# Reshaping a minibinder against a bacterial DNA-binding protein

The target is a bacterial DNA-binding protein, or possibly one domain of it. Its binding site combines an exposed β-strand and the adjoining loop with a largely hydrophobic helical surface bordered by arginines.

Target sequence: MTTVYVETSILSYLTARPTRDLLATARQQMTREWWDTRRARFDLFVSPLVEQEVRRGDPDAARRRVEAAHIALAAVHGMDYLLTWNCRHIDNAETKPVIRSVCARHGYACPEICTPEELMGDQDEC

Starting minibinder, 65 residues: LSFLDENFYRIKNGRLYDVDGEEISLEEARRRTRRAMREYERAIERGEVDEAELSFLEALIDLFN

Backbone model:
């Protein structure tokens, strides 16, 4: 069965309160739709690792370590997908090629990094 | 069990399972993660970490600078 590492931002959108921000609302709705209608097709994996558990460095360093750890967890355990809304650092067109290169240099297949919208199946055929 | 094993859990039917397939509560998974992180940070301070794992993590961390 296809494996998906569910990165922390996905869980945050599943539990987030309603908002007036149109982009955040759209992400909440897409995340809920994927979670309710698509997750049964996948083996799902998570980590409870959060920034507050990291004691080394300042808050920005802690965030970077947690973001790197989530990618490492997905890669080392051979996940097919890394599902995230972290488009600033993880699902970023400039960063993904470098992530793939780092994974390859260290002997890991890189998970396919994507958003819930990209794993909706036939609905992606707009 | 490595740091990466103690921070990795499967979700199925609203339940969590560790890498050995044993069901675990969310509270216990959080406790294991906190312990694993503390032990890893101590191991880094002592120079007792797996060099391959540390190299991979540091390369990813440097990417976000």
């Amino acid at each position: 069965m296809t494996t998906v590492y569910v990165e922390t931002s996905i869980l945050s959108y599943l539990t987030a309160r309603p908002t007036r921000d149109l982009l955040a609302t759209a992400r909440q709705q897409m995340t809920r739709e994927w979670w309710d209608t698509r997750r049964a097709r996948f083996d799902l994996f998570v980590s409870p690792l959060v920034e507050q558990e990291v004691r080394r460095g300042d808050p920005d360093a802690a965030r970077r370590r947690v973001e790197a750890a989530h990618i490492a967890l997905a890669a080392v355990h051979g996940m097919d997908y890394l599902l995230t809304w972290n488009c600033r650092h993880i699902d970023n067109a400039e960063t993904k090629p470098v992530i793939r290169s780092v994974c390859a240099r260290h002997g890991y297949a890189c998970p396919e990094i994507c958003t819930p919208e990209e794993l909706m199946g036939d609905q992606d055929e707009c | 069990l490595s740091f990466l094993d103690e921070n990795f859990y499967r979700i199925k039917n609203g339940r969590l399972y560790d890498v050995d397939g044993e069901e675990i509560s969310l509270e216990e998974a959080r406790r294991r993660t906190r312990r694993a992180m503390r032990e890893y940070e101590r191991a880094i301070e002592r120079g007792e970490v797996d060099e391959a794992e540390l190299s991979f993590l540091e390369a990813l961390i440097d990417l976000f600078n």

All structures and effects on binding described here came from computational prediction, and none was measured.

In the starting model, the binder's first helix and a short strand lay along target residues Asp43 to Pro48 and beside Leu73 to Met79. Its second helix reached target Pro48, Leu49 and Glu53, while its third lay across the helical surface. Each variant was built on the current lead, the best design up to that point, and compared with it.

## R10L and E41K

The predicted effect of R10L with E41K was negative, so the starting design remained the lead. On the binder's strand, Arg10 had formed a salt bridge with target Asp43 and rested against Phe45. Leucine kept only the Phe45 contact. Position 41, in the second helix, made no consistent contact with either side chain. The missing charge pair is the likeliest cause, although the changes were not separated.

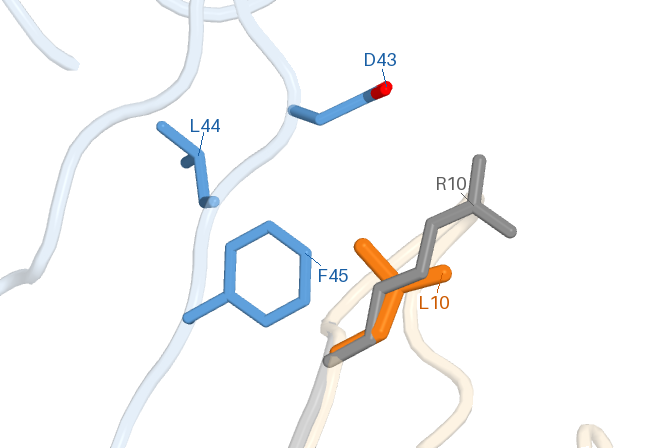
R10L beside target Asp43, Leu44 and Phe45, with the old side chain gray, the new one orange and target residues blue. The close-ups each come from a single predicted structure, whose polar contacts are dashed; the discussion ignores those that don't recur across predictions.

## L63A and F64V

Shrinking the end of the third helix with L63A and F64V was computed to be favorable, and both changes were kept. Ala63 still touched target Val98 but lost Ile99. Val64 gave up phenylalanine's contacts with target Ala68 and Ile71, retained Arg64 and Glu67, and formed a backbone hydrogen bond to His89. Binder Ala59 also reached target Val102, suggesting that less bulk let the helix settle more closely.

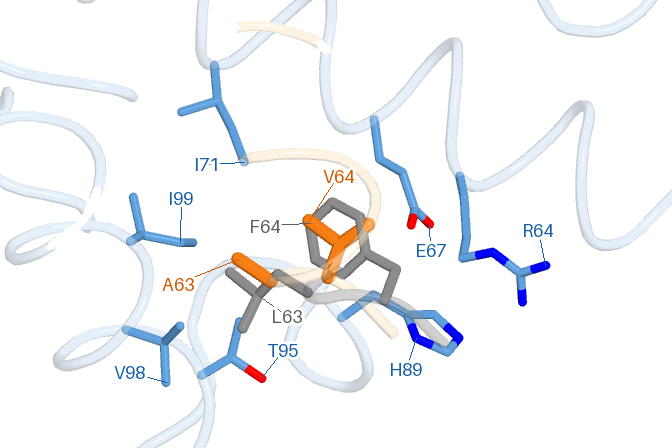
F64V and L63A near target Arg64, Glu67, Ile71, His89, Val98 and Ile99.

## N65W

N65W scored below the current lead and was dropped. The binder's terminal asparagine had only grazed the target, whereas tryptophan lay against target Asp60, Arg64 and His89. Meanwhile, binder Val64 lost its contacts with target Arg64 and Glu67 and its hydrogen bond to His89. The large ring may have won its contacts by displacing its neighbor.

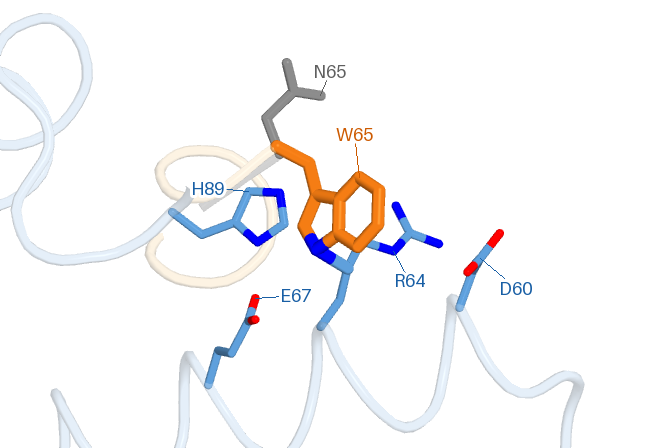
N65W among target Asp60, Arg64, Glu67 and His89.

## I61E

For I61E, in the third helix, the predicted effect was positive, making this variant the lead. Glutamate preserved isoleucine's packing against target Arg64, Arg65 and Ala68 and added a salt bridge to Arg65. The second helix also gained contacts with target Glu53 and Val54. Charge need not be the explanation: a flexible, polar, helix-friendly residue may simply suit this arginine-lined edge better than a branched hydrophobic one.

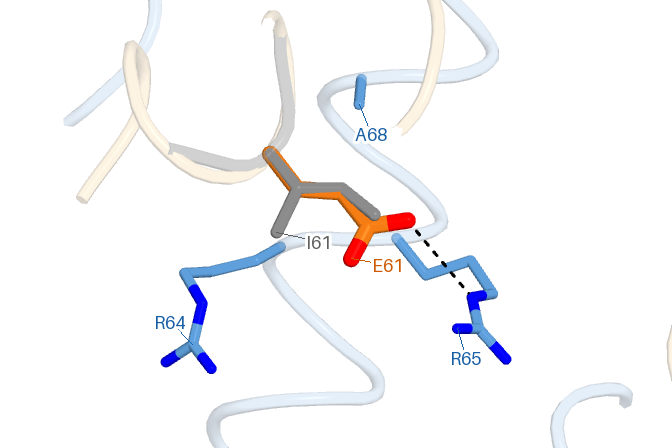
I61E next to target Arg64, Arg65 and Ala68.

## E61P

E61P was computed to be strongly unfavorable, and glutamate stayed. Proline touched target Arg64 and Ala68 but lost all contact with Arg65, and binder Ala59 left target Val102. Proline lacks the amide hydrogen needed for helical hydrogen bonding, so it probably distorted the third helix.

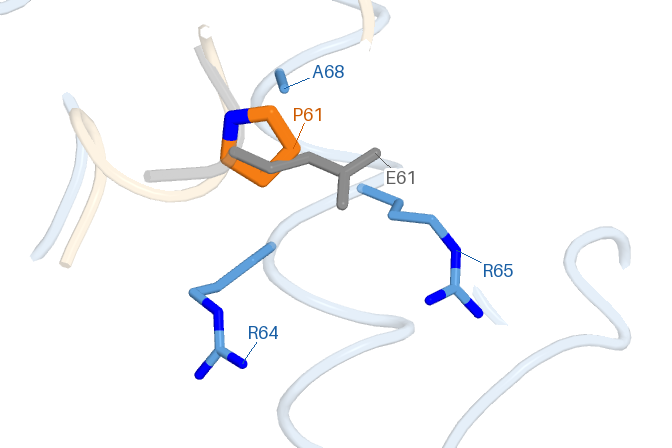
E61P with target Arg64, Arg65 and Ala68.

## A63L

Restoring leucine with A63L scored below the current lead, which kept its alanine. Leucine added target Val102 to the Val98 and Ile99 contacts that alanine made in this model, but binder Glu41 lost its hold on target Arg56. Extra bulk here may have shifted the binder at a cost elsewhere. Tested alone, this reversal supported a small residue at position 63.

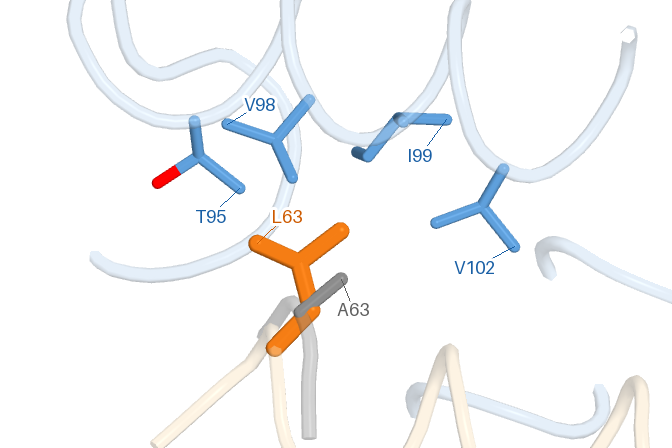
A63L facing target Thr95, Val98, Ile99 and Val102.

## F3H and Y9T

Together, F3H and Y9T had a large negative predicted effect and were discarded. In the first helix, His3 lost phenylalanine's contact with target Ala69. On the strand, Thr9 kept the backbone pairing with target Val46 but packed against that residue instead of Pro48. Binder Leu4 and Asn7 also lost backbone hydrogen bonds to target His77 and Ser47, respectively. The N-terminal region seemed to have shifted, though neither change could be singled out.

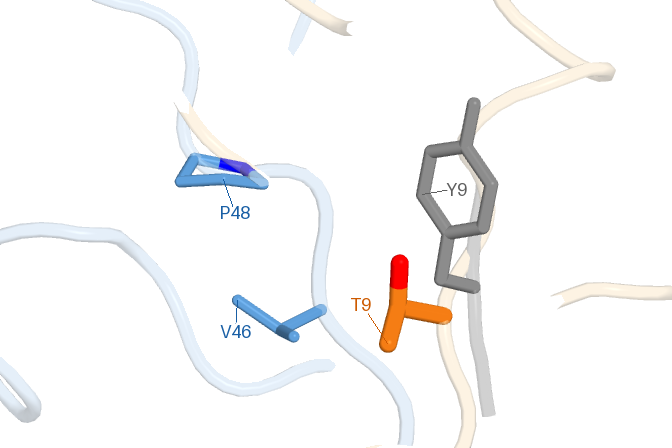
Y9T beside target Val46 and Pro48.

## F8V and A29L

The variant carrying F8V and A29L scored far below the current lead and was not kept. Binder Phe8, just before the strand, had nestled among target Tyr5, Phe45, Leu73, His77 and Met79. Valine no longer reached Tyr5 or Met79. In the second helix, Leu29 packed against target Pro48, which alanine had only brushed, while binder Arg34 and Met37 left target Glu53. An underfilled hydrophobic pocket is a plausible cause, but Leu29 may have contributed.

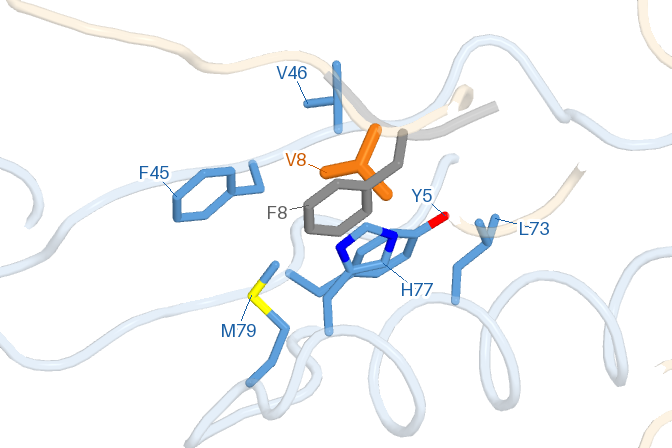
F8V among target Tyr5, Phe45, Val46, Leu73, His77 and Met79.

## A63H

A63H was computed to be unfavorable, leaving the lead unchanged. Histidine kept target Val98 and exchanged Ile99 for Val102, while binder Glu41 lost packing against target Val54 and Arg55. As with leucine, a larger residue here weakened distant contacts, which pointed to size as the shared problem.

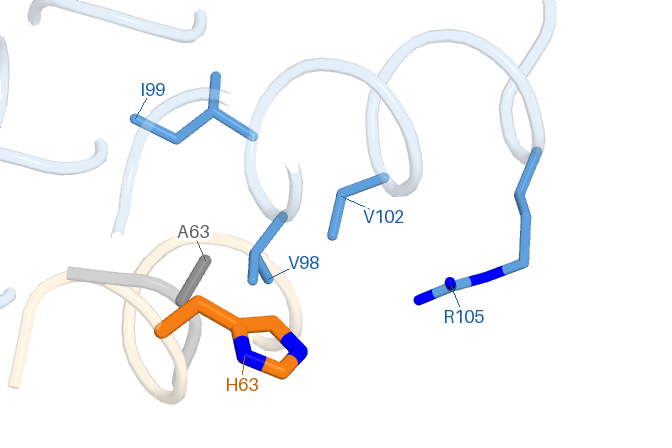
A63H near target Val98, Ile99, Val102 and Arg105.

## N7V and E41Y

N7V with E41Y scored above the current lead and replaced it. At the end of the first helix, Val7 retained asparagine's backbone hydrogen bond to target Ser47 and added hydrophobic contacts with Leu49 and Leu73. Tyr41 gave up glutamate's hydrogen bonds to the backbone of target Arg55 and Arg56, lying against Val54 and Arg65 instead. New salt bridges joined binder Arg38 to target Glu53 and binder Glu45 to target Arg56. Either change could have driven the gain.

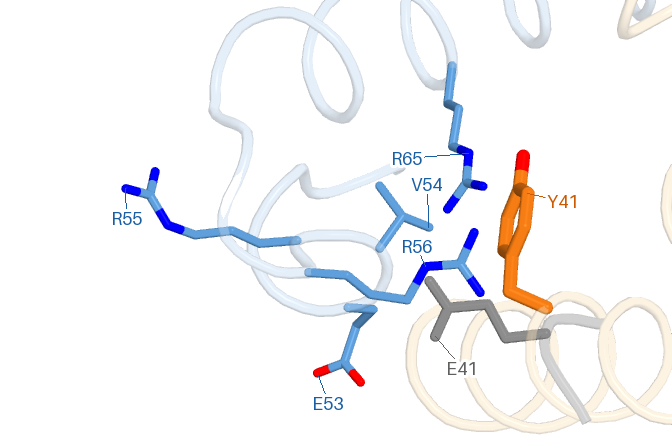
E41Y with target Glu53, Val54, Arg55, Arg56 and Arg65.

## I11V and N65E

The predicted effect of I11V with N65E was neutral, and neither was adopted. Val11 preserved the strand's backbone pairing with target Leu44 and its contact with Val46, adding some packing against Leu44. Glu65, like asparagine, only skimmed target Arg63 and Arg64. Binder Val64 moved its backbone hydrogen bond from target His89 to Arg63, so that end of the helix apparently had some freedom.

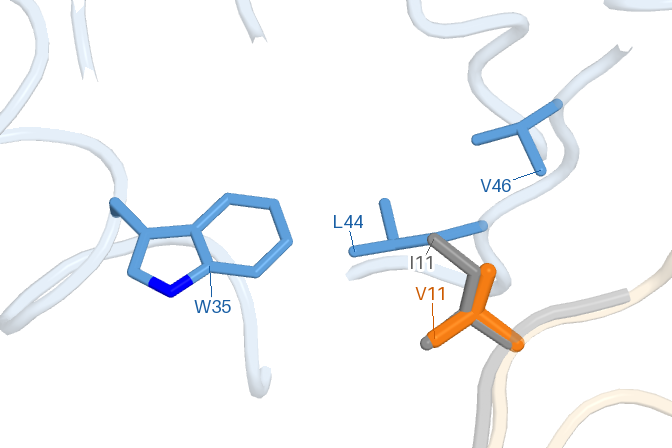
I11V near target Trp35, Leu44 and Val46.

## A29P and A63F

Combining A29P and A63F was computed to be highly unfavorable, and the lead stood. Pro29 remained at the fringe of target Pro48, but binder Arg30 lost its contact there. Phe63 added target Val102 to alanine's Val98 contact, while the salt bridge from binder Glu45 to target Arg56 disappeared. Both a proline within the second helix and renewed bulk at position 63 could have been responsible.

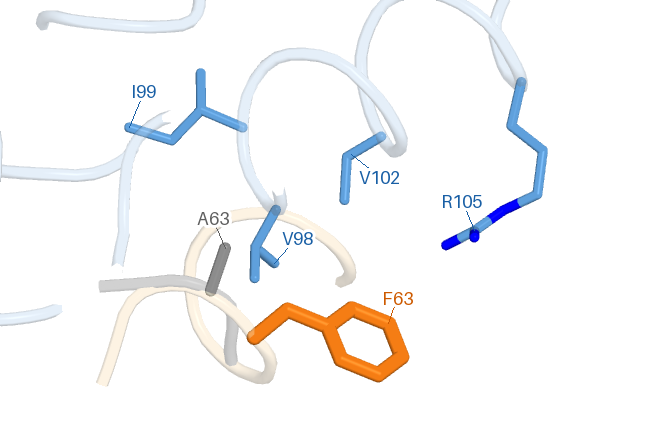
A63F facing target Val98, Ile99, Val102 and Arg105.

## T33L and S55T

With T33L and S55T, the predicted effect was negative, so both were set aside. In the second helix, Leu33 kept threonine's contacts with target Pro48 and Leu49 and extended to Glu53. In the third, Thr55 packed against target His106, which serine had hardly reached. However, binder Val7 lost target Leu49 and binder Arg30 lost target Pro48. Crowding at this loop was one possible explanation.

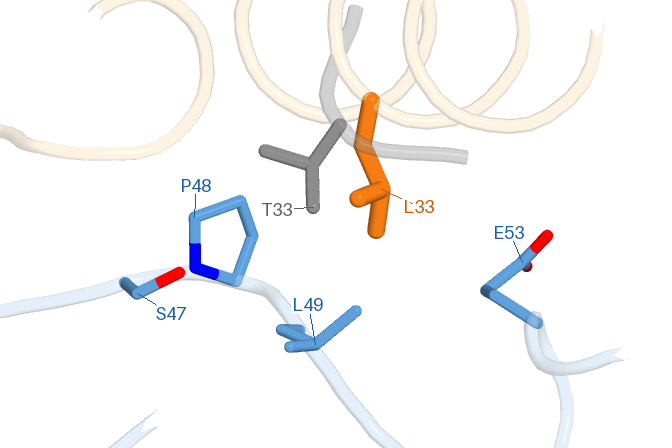
T33L beside target Ser47, Pro48, Leu49 and Glu53.

## E61R

Reversing the charge with E61R scored about level with the current lead, and glutamate was retained. Arginine packed against target Arg64 and Arg65, lost Ala68, and placed its positive charge near Arg65. Glu61 had no salt bridge in this lead's model, so there was none to lose. The tie suggested that the earlier gain owed more to a long, polar, helix-compatible side chain than to negative charge.

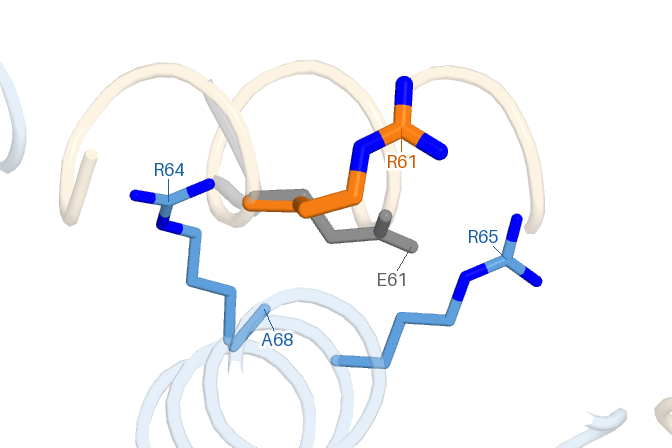
E61R next to target Arg64, Arg65 and Ala68.

## T33M

On its own, T33M was computed to be unfavorable, so threonine stayed. Like leucine, methionine reached target Glu53 in addition to Pro48 and Leu49, and again binder Arg30 lost target Pro48. Binder Met37 also moved from target Val50 to Val54. The repeated pattern implied that a longer residue at position 33 disturbed how the second helix sat against the loop.

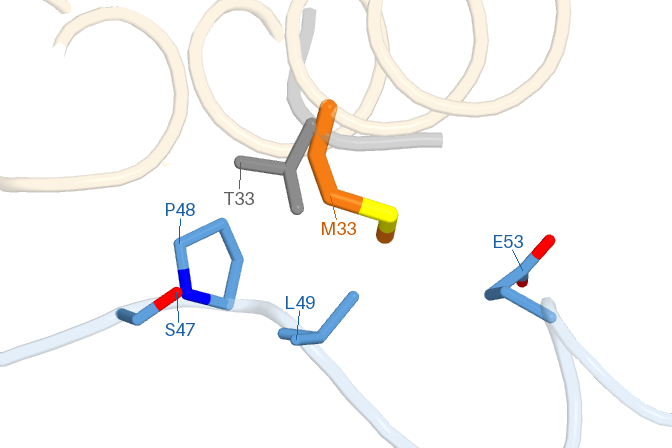
T33M beside target Ser47, Pro48, Leu49 and Glu53.

## Y9K

Y9K had essentially no predicted effect and was not carried forward. Lysine lost tyrosine's packing against target Pro48 but maintained the backbone pairing with Val46. The aromatic ring therefore seemed dispensable, which hinted that the earlier F3H and Y9T penalty arose from His3 or from something particular to threonine.

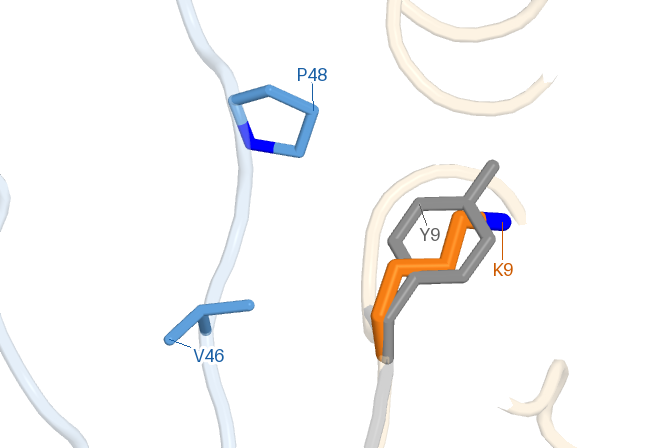
Y9K near target Val46 and Pro48.

## Y41R

The computed outcome of Y41R was neutral, and tyrosine remained. Arginine replaced the packing against target Val54 and Arg65 with a hydrogen bond to the backbone of Glu53, while binder Glu45 lost its salt bridge to target Arg56. Position 41 appeared to accept different ways of meeting the target. Val7 may thus have mattered in the earlier paired gain, though it was never tested alone.

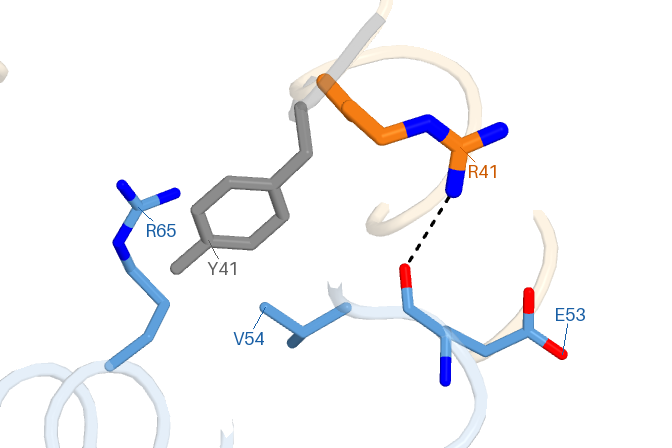
Y41R with target Glu53, Val54 and Arg65.

## D5L and L57F

D5L with L57F scored below the current lead and was dropped. In the first helix, Leu5 made only glancing contact with target His77, as aspartate had. In the third, Phe57 added target Ala72 to leucine's Ala69 contact, but neighboring binder Phe56 lost target Val76. The new ring may have nudged Phe56 aside, although a cost from Leu5 could not be excluded.

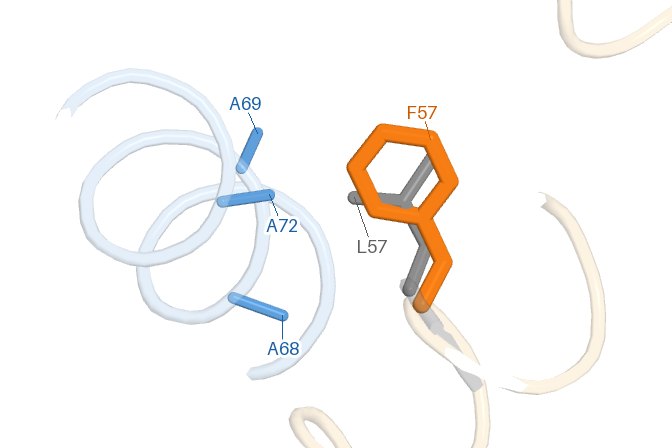
L57F near target Ala68, Ala69 and Ala72.

## The resulting design

The best design overall carried N7V, E41Y, I61E, L63A and F64V. It scored far above the starting design, and its interface was predicted with confidence.

Final sequence: LSFLDEVFYRIKNGRLYDVDGEEISLEEARRRTRRAMREYYRAIERGEVDEAELSFLEALEDAVN

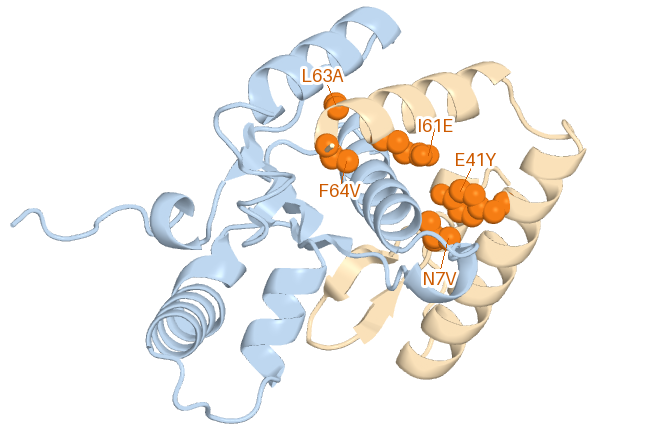
The final complex, with the target pale blue, the binder pale orange and side chains that differ from the start as orange spheres.

## What this target wants from a binder

The predictions favor a short strand whose backbone at positions 9 and 11 pairs with target Val46 and Leu44, with some latitude in those side chains. Around it, they favor keeping Arg10 opposite target Asp43 and a large aromatic at position 8 in the pocket formed by target Tyr5, Phe45, Leu73, His77 and Met79. Both preferences rest on paired changes, as does the case for a compact hydrophobic residue at position 7.

On the helical surface, binder Leu4, Phe56 and Leu60 carried much of the modelled hydrophobic contact, spanning target Ala68 to Val76 and Val102 to Tyr108, though they were never varied. The favored third helix ends with small residues, alanine at 63 and probably valine at 64, and has a long polar side chain of either charge at 61. The second helix does best with compact Thr33 against target Pro48 and Leu49, and accepts tyrosine or arginine at 41.

The predictions argue against proline within the contacting helices and against added bulk at positions 33, 63 and 65, and possibly 57. Larger side chains there made new contacts of their own, but repeatedly cost the binder contacts elsewhere.